# Mutating an antibody Fv against a Sedimenticola TlpA reductase

The target was a TlpA family protein disulfide reductase from Sedimenticola, possibly just one domain of it. All structures and outcomes here were computed rather than measured, so the effects are plausible but untested predictions.

Target sequence: MQILKLLLLGLLLSLFSPAQGADLILPDLTGKDRALSEFRGKWVLINFWATWCPPCIEEMPELERFHAAHKDKDAMVVGVNMEDIELAELKEFVESMFISYPVLLAPSDGTTVLGRISALPTSLLISPQGELIERRIGSVTEEMIEQMIERHSNDLKQVKNSNN

Starting Fv: VH: EVQLQESGPGLVKPSETLSLTCTVSGFSLRSSIISWVRQPPGKGLEWLGVMLAKGLKAYNSVFKSRLTISKDNSKNQVSLKLSSVTAADTAVYYCARLERKLMSLAYWGQGTLVTVSS VL: DIVLTQSPDSLAVSLGERATINCRASESLLAYGQNYLHWFQQKPGQPPKLLIYRASNRASGIPDRFSGSGSRTDFTLTISSLQAEDVAVYYCHQSESQRWTFGGGTKVEIK

Here is the predicted structure of the unmutated complex.
């Protein structure tokens, strides 16, 4: 029973595997394709935003603080701009906001392998293994991101302890 | 010079589709946010909708089921379609451009009157 | 949706006197130190004209007799000395949410 359930789960993960899972490939501001798989080993907060979106702009300093505090260890931010905006204009905006995290460009139809984005801002929390863990519609703060990560890490630790 | 010009039929029959075009010049449509606003005769301004981002539109909830906004960058045109019209849809229709630095509708077309009548 | 309630519906003011128009929002329009409430003037047969953006900033070319104030949910447009060319309908507008809304308008006339 347990071995069969584990084999079926493994098979399901294989069926969803590289083209479906958390491997999001989008161009950055230089036109170079970046893959979500580049960031395996870290928590990744993928933030969908636009320059006209007041709550998106409001949260950017929070996202930058989180990114700066975590990027060299356990977590990072990746921004995805949802606008059909001139690249030079977007570069200038990002520079004016003092953002250091990577900013990528959404696909032309706004649909990604991680699903459809129906409102801005939207943040997706991706585990170090590349799994979509949590979706948040609306603004986030540095503290909220840390709490989301801690909550999931504690759940994983609790599962490990119960199996011992 | 930034310009917006609404165009379309002045008269539309009930139950048909109202179709309008906003033609722009003096700026890049591709990077611009254009909204539609209408004003029934003798009444206030009524926001209709906007194309906000790739695959993301926002519509007034009253009109959401009948309303389509689209953008054609190669023609410098934004389109409005409102299906199943009634006399209540008689109004002056405006297109307006968001100025990102102001976060407000700084540029407006002159408007076009659409009358819904048999 | 965020409802904007303007008061009064109409206002008659003597030439040279102060006109005051209020706009109340059903939800706060304050986001990261900015209020996304705007004021428009509309004269008969003309499109709306932006007067005040983000609560208190005059748009380019707007006379200094027009001023805006308020925060969060309560906003005021003031015309410090009404002139004949100020006879119009005035609208508040919010761009804080994805679904924008207008107030119902305030008609200003010479008494």
């Amino acid at each position: 029973m347990q071995i069969l359930k584990l084999l079926l789960l493994g098979l399901l993960l294989s069926l969803f595997s590289p083209a479906q899972g958390a491997d999001l490939i989008l161009p950055d501001l230089t036109g170079k394709d970046r893959a979500l798989s580049e960031f395996r080993g870290k928590w990744v907060l993928i933030n969908f935003w636009a320059t006209w979106c007041p709550p998106c702009i409001e949260e950017m300093p929070e996202l930058e603080r989180f990114h700066a505090a975590h990027k060299d260890k356990d977590a990072m931010v990746v921004g995805v701009n949802m606008e059909d905006i001139e690249l030079a204009e977007l570069k200038e905006f990002v520079e004016s906001m003092f953002i250091s995290y990577p900013v990528l460009l959404a696909p032309s139809d706004g649909t990604t392998v991680l699903g459809r984005i129906s409102a801005l801002p939207t943040s997706l929390l991706i585990s170090p293994q590349g799994e979509l863990i949590e979706r948040r519609i609306g603004s986030v703060t540095e503290e909220m991101i840390e709490q989301m990560i801690e909550r999931h890490s504690n759940d994983l630790k609790q599962v490990k302890n119960s199996n011992n | 010079e930034v310009q917006l010009q609404e165009s379309g039929p002045g008269l539309v029959k009930p139950s048909e589709t109202l179709s309008l075009t906003c033609t722009v010049s003096g700026f890049s449509l591709r990077s611009s946010i254009i909204s539609w606003v209408r004003q029934p005769p003798g009444k206030g301004l009524e926001w209709l909708g906007v194309m906000l981002a790739k695959g993301l539109k926002a519509y007034n909830s009253v009109f959401k089921s009948r309303l389509t906004i689209s953008k054609d960058n190669s023609k410098n045109q934004v389109s409005l379609k409102l299906s199943s019209v009634t006399a209540a849809d008689t109004a002056v229709y405006y297109c307006a451009r968001l100025e990102r630095k102001l976060m407000s509708l700084a540029y407006w077309g002159q408007g076009t009157l659409v009358t819904v009548s048999s | 949706d965020i409802v904007l309630t303007q008061s009064p519906d109409s206002l008659a003011v003597s030439l040279g006197e102060r006109a005051t128009i209020n706009c109340r929002a059903s939800e706060s329009l304050l986001a990261y130190g900015q209020n996304y409430l705007h004021w428009f003037q509309q004269k008969p047969g003309q499109p709306p004209k932006l007067l005040i953006y983000r609560a208190s900033n005059r748009a380019s070319g707007i006379p200094d007799r027009f001023s805006g104030s308020g925060s969060r949910t309560d906003f005021t447009l003031t015309i410090s000395s009404l002139q004949a060319e100020d006879v119009a309908v005035y609208y508040c507008h919010q761009s804080e949410s994805q679904r924008w809304t207008f107030g119902g308008g305030t008609k200003v006339e010479i008494k």

Residues are numbered sequentially along each chain, without an antibody numbering scheme.

In the starting design, the heavy chain lay over several target loops. Heavy I33, L52 and M103 gathered around target W52, while heavy A53 and K54 sat against target M82 and heavy L56 against target S118 and L120. Two salt bridges joined heavy R30 to target D84 and heavy R100 to target E83.

The light chain covered the adjoining helix, with light Y36 on target P54 and light Y32 on target E58 and P61. Light Q98 hydrogen-bonded to the backbone of target L120. This design was the first running best.

## Step 1: heavy K54->N

Under heavy K54->N, predicted affinity fell sharply. In CDR-H2, the lysine had rested against target M82, E83, D84, A106 and S108. It had also hydrogen-bonded to the backbone of target A106 and, through its own backbone, to that of target M82.

The variant could not be placed reliably on the target, so its contacts were unknown. Asparagine is short and polar, and probably could not replace the packing of lysine's hydrocarbon stalk. The lysine stayed.

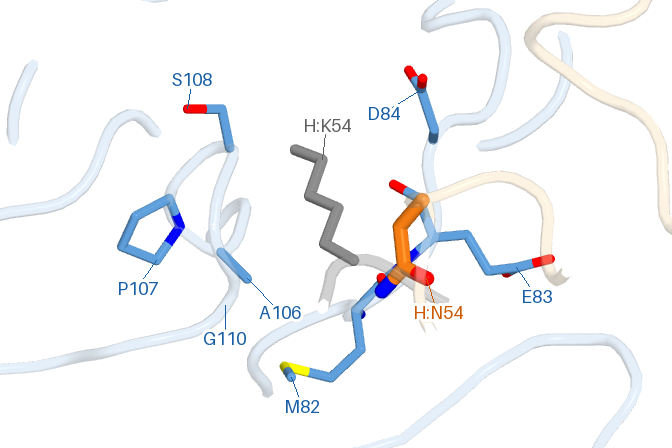
Heavy K54->N overlaid on the earlier pose near target M82, E83, D84 and A106, with the old side chain gray, the new one orange and target residues blue. Throughout, dashed lines are the polar contacts of just the one model drawn; a bond that most other predictions lack is treated as absent in the text.

## Step 2: heavy L56->M

Heavy L56->M came out worse than the running best in predicted binding. The CDR-H2 leucine had nestled against target S118 and L120, and with methionine no dependable binding mode emerged. Both side chains are hydrophobic, which suggested that shape mattered: a branched leucine may fit this surface better than a flexible, linear chain. The mutation was dropped.

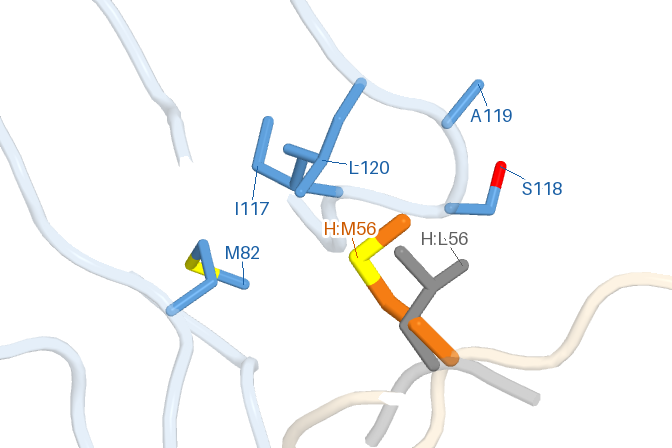
Heavy L56->M beside target M82, S118 and L120.

## Step 3: light Y32->T + light S95->D

With light Y32->T + light S95->D, computed binding was about level with the running best. In CDR-L1, the tyrosine had covered target E58 and P61, with a backbone hydrogen bond to E58. Threonine lay against target I57 and E58, without that bond or the proline contact. In CDR-L3, serine and aspartate alike only grazed target P54.

Both positions might be tolerant, or the two mutations might have offset each other. Neither was kept.

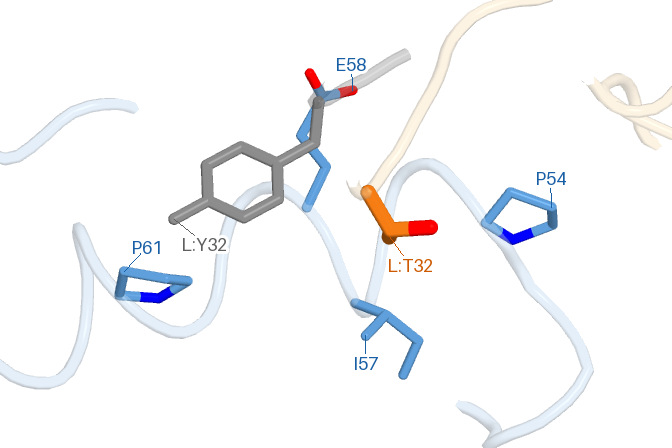
Light Y32->T near target I57, E58 and P61.

## Step 4: heavy A53->S

The binder with heavy A53->S was predicted to bind far more avidly than the running best. The CDR-H2 alanine had simply leaned on target M82. Serine hydrogen-bonded to that residue's backbone and packed against target E83. A hydroxyl adds little bulk, and here it likely supplied a partner for an exposed backbone group.

The neighbouring contacts shifted too. Heavy L56 reached target W52 and M82, and heavy K54 traded its packing against target D84 for a salt bridge. Two backbone hydrogen bonds disappeared, from heavy L52 to target W52 and from heavy K54 to target M82. The gain may therefore have reflected a resettling of the whole loop. This design became the running best.

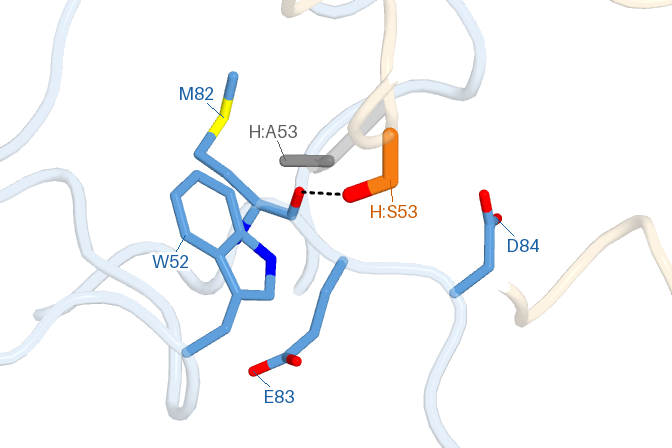
Heavy A53->S among target W52, M82, E83 and D84.

## Step 5: heavy M103->F

Under heavy M103->F, modelled affinity dropped steeply. The CDR-H3 methionine had packed against both target W52 and P54, and the variant found no convincing position on the target. Methionine can bend to fit between two rings, whereas a broad, rigid phenyl group may have crowded them. Methionine was retained.

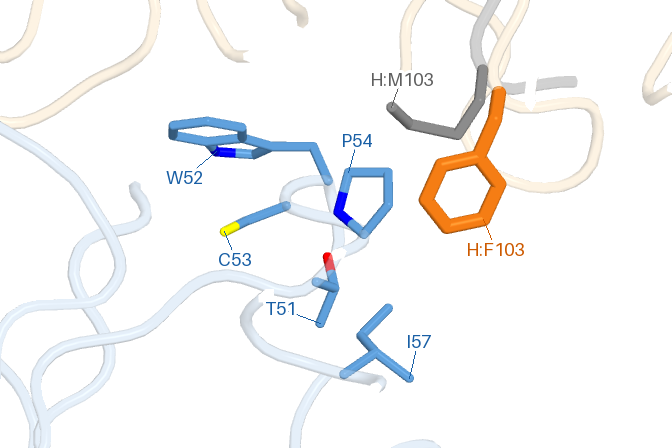
Heavy M103->F beside target W52, C53 and P54.

## Step 6: light Y36->V

Light Y36->V was far worse than the running best in computed binding. The CDR-L1 tyrosine had rested on target P54, a favourable type of contact, since aromatic rings pack well against proline. With valine, the placement of the Fv became uncertain. The short side chain probably could not reach the proline, and the mutation was set aside.

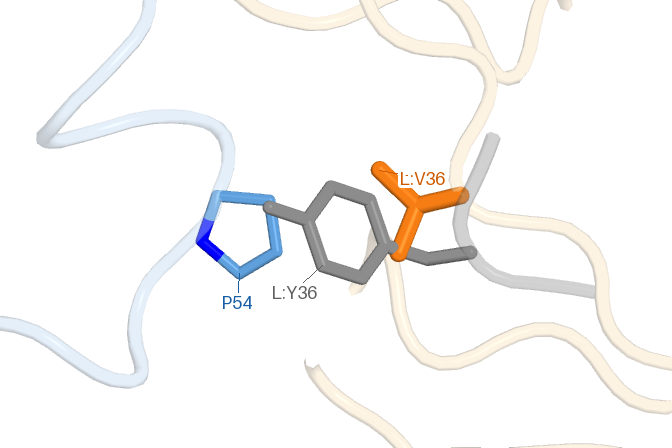
Light Y36->V next to target P54.

## Step 7: light Y36->F

Light Y36->F sent predicted binding down relative to the running best. Phenylalanine kept the contact with target P54, but light Y32 lost its hold on target P61.

The ring thus seemed to do only part of the tyrosine's job. Its hydroxyl had shown no hydrogen bond to the target, so any contribution may have been indirect, perhaps in positioning CDR-L1. Tyrosine stayed.

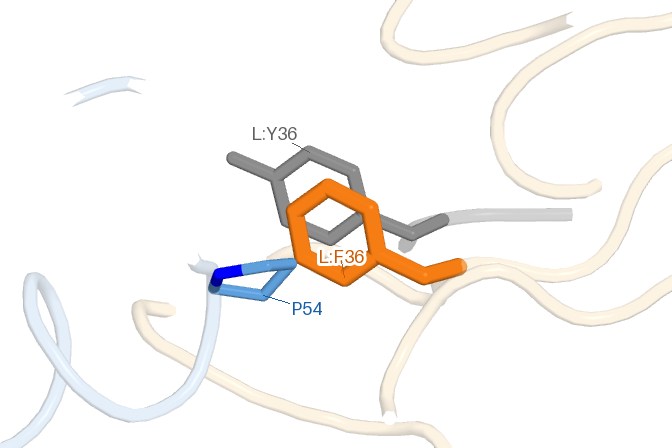
Light Y36->F against target P54.

## Step 8: heavy R100->S

The binder with heavy R100->S was expected to bind much less avidly than the running best. This CDR-H3 arginine had only brushed target T51, W52, E83 and I85 in the running best, yet the serine variant yielded no trustworthy complex.

Such faint contacts did not explain so large a loss. The arginine had formed a salt bridge with target E83 in the starting design, so its charge may still have mattered near this acidic loop, or it may have supported CDR-H3. It was retained.

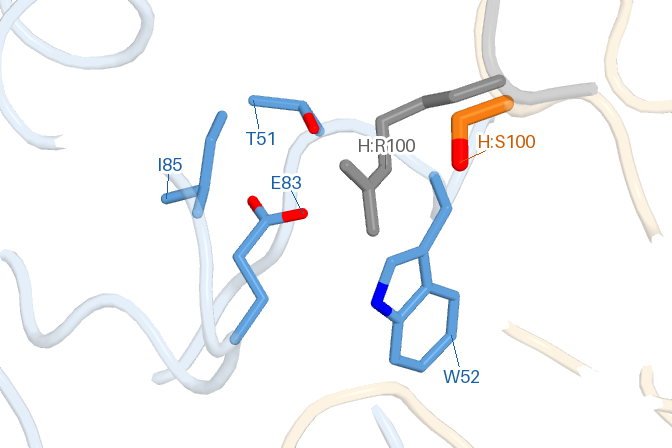
Heavy R100->S overlaid on the earlier pose near target T51, W52, E83 and I85.

## Step 9: light Y36->R

Under light Y36->R, computed affinity moved far downward. The tyrosine's contact with target P54 gave way to a model too uncertain to interpret. Arginine has ample reach, but a flexible, charged chain was probably a poor substitute for a ring on this nonpolar spot. Together with valine and phenylalanine, it pointed to a preference for tyrosine itself, which remained in place.

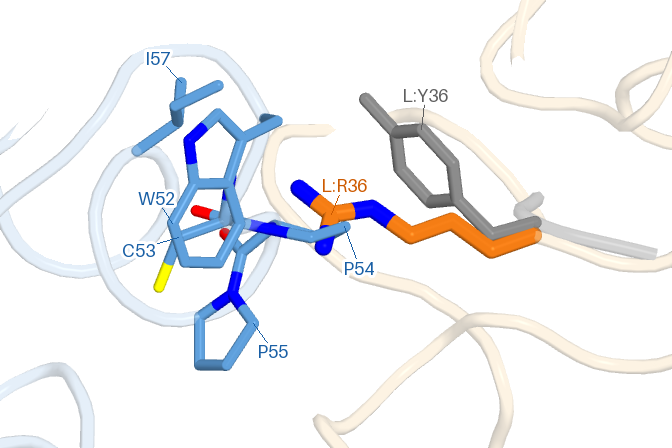
Light Y36->R overlaid on the earlier pose near target W52, P54 and P55.

## Step 10: heavy L29->V

Heavy L29->V came out better than the running best in predicted binding. Neither leucine nor valine at this CDR-H1 position touched the target consistently, so contacts offered no explanation. The position usually faces into the antibody, and a smaller side chain might have adjusted the loop carrying heavy R30 and I33. The valine joined heavy S53 in the new running best.

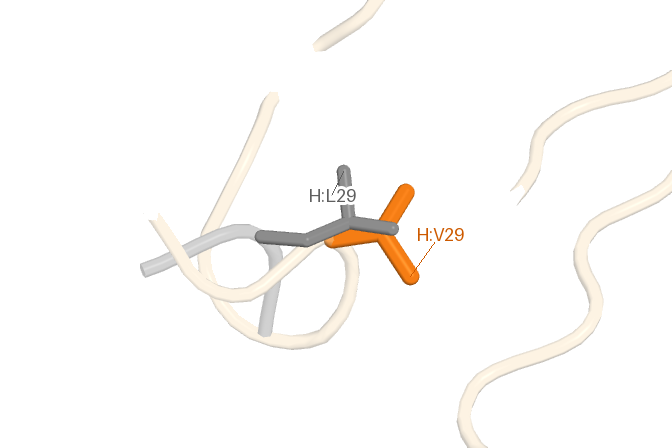
Heavy L29->V, with no target residue close enough to be drawn.

## Step 11: heavy K54->L + light E96->Y

With heavy K54->L + light E96->Y, modelled binding rose above the running best. The heavy-chain leucine kept the lysine's packing against target M82, E83 and S108. It gave up contact with target D84 and P107, including the salt bridge to D84, along with the hydrogen bond to the backbone of target A106.

In CDR-L3, the glutamate had scarcely reached target P54 and P55, whereas tyrosine packed against both. An aromatic face plausibly suited the two prolines better than a carboxylate, though this step alone could not divide the credit. Both mutations were carried forward.

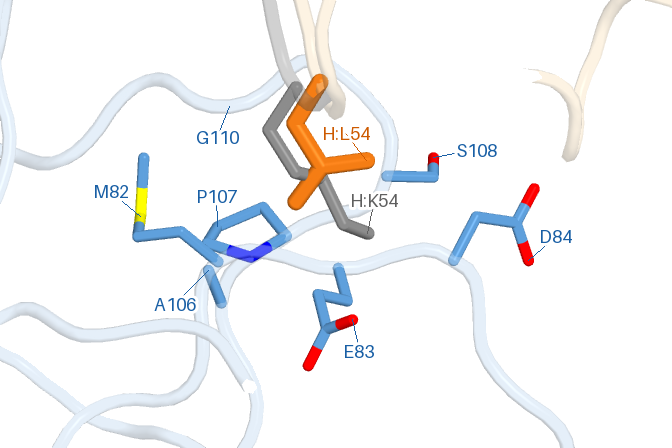
Heavy K54->L near target M82, E83, D84 and S108.

## Step 12: heavy S53->R

The binder with heavy S53->R was predicted to bind far less avidly than the running best. By this point the serine hydrogen-bonded to target W52 as well as to the backbone of target M82. Arginine lost both bonds, though it still lay against target E83 and found a hydrogen bond to the backbone of target D84. Heavy L56 also came away from target M82.

Despite the nearby acids, arginine formed no salt bridge. Its bulk likely disturbed a close fit that suited a small hydroxyl. Serine stayed.

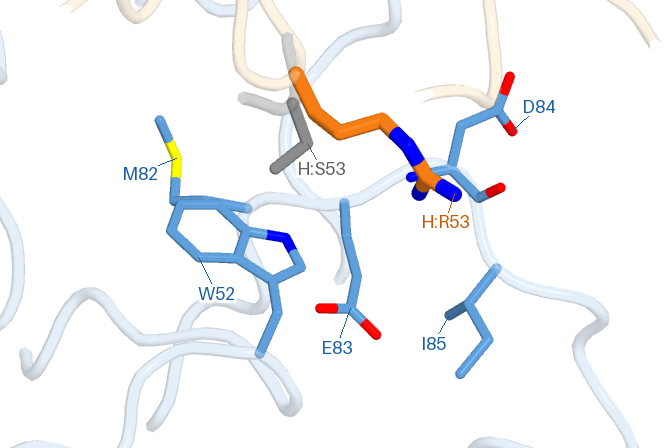
Heavy S53->R among target W52, M82, E83 and D84.

## Step 13: heavy L54->K

Under heavy L54->K, predicted affinity hardly moved. Lysine shared leucine's contacts with target M82, E83 and S108, and restored both the salt bridge to target D84 and the hydrogen bond to the backbone of target A106. These brought no evident net gain, perhaps because they only repaid the cost of stripping water from a charged group.

This reversal implied that light E96->Y had supplied the improvement in step 11. It also fitted the idea that heavy position 54 mainly needed hydrocarbon packing, which lysine and leucine offer more readily than asparagine. Leucine was kept.

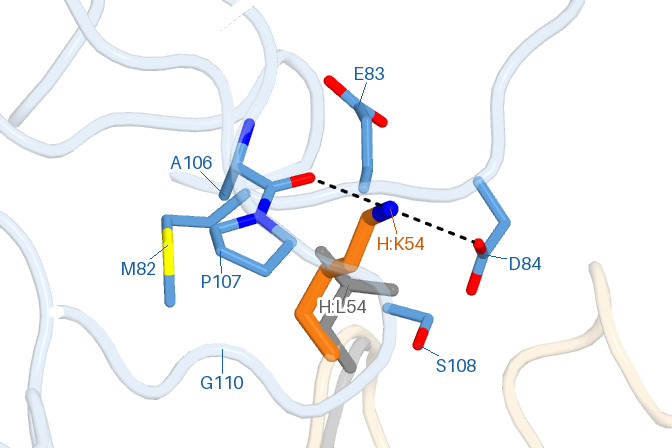
Heavy L54->K near target M82, D84, A106 and S108.

## Step 14: light A31->P + light S95->N

Light A31->P + light S95->N was worse than the running best in computed binding. The CDR-L1 alanine had sat against target P54, while proline met target E58 instead. Asparagine at light position 95, like serine, only skimmed target P54.

Light Y96 gained a hydrogen bond to target E58, but light Y32 lost its backbone hydrogen bond to that residue and its contact with target I57. Heavy L56 lost target M82. Proline restricts the backbone and may have reshaped CDR-L1, although the two mutations were not tested separately. Neither was adopted.

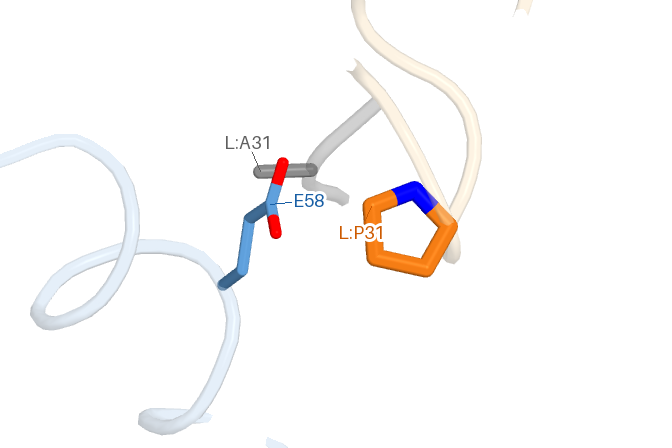
Light A31->P beside target E58, with the old binder laid onto the new pose.

## The final design

The best design overall came from step 11 and carried heavy L29->V + heavy A53->S + heavy K54->L + light E96->Y. It was predicted to bind far better than the starting design, with a confidently modelled interface.

Final Fv: VH: EVQLQESGPGLVKPSETLSLTCTVSGFSVRSSIISWVRQPPGKGLEWLGVMLSLGLKAYNSVFKSRLTISKDNSKNQVSLKLSSVTAADTAVYYCARLERKLMSLAYWGQGTLVTVSS VL: DIVLTQSPDSLAVSLGERATINCRASESLLAYGQNYLHWFQQKPGQPPKLLIYRASNRASGIPDRFSGSGSRTDFTLTISSLQAEDVAVYYCHQSYSQRWTFGGGTKVEIK

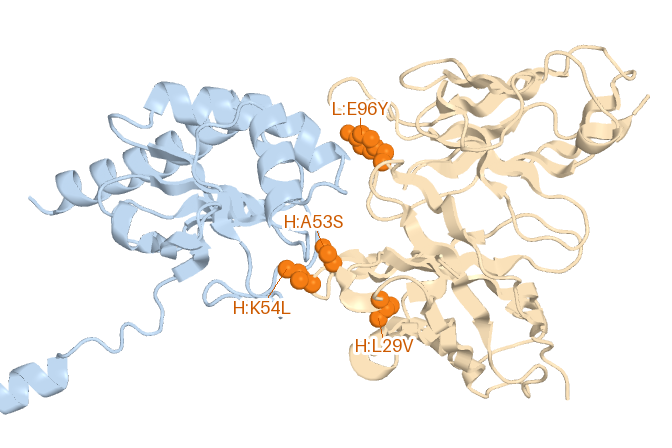
The whole final complex, with the target pale blue, the binder pale orange and side chains that differ from the start shown as orange spheres.

## What this target wants from a binder

The predictions favoured close, largely nonpolar packing around target W52, P54 and P55. Heavy I33, L52 and L56 and light Q98 surrounded the tryptophan, and a flexible methionine at heavy 103 spanned it and target P54. Tyrosine was preferred at light 36 and apparently at light 96, both facing proline.

Along target M82 to D84, the predictions favoured a small hydrogen-bonding serine at heavy 53 and a side chain with enough hydrocarbon at heavy 54, either leucine or lysine. Heavy R100 and R30 paired with target E83 and D84 in the final model, though only R100 was tested. Away from the interface, valine was preferred to leucine at heavy 29 for reasons that remained unclear.

The models argued against bulk at heavy 53, asparagine at heavy 54, methionine at heavy 56, serine at heavy 100, phenylalanine at heavy 103, and valine, arginine or even phenylalanine at light 36. Proline at light 31 together with asparagine at light 95 was also disfavoured.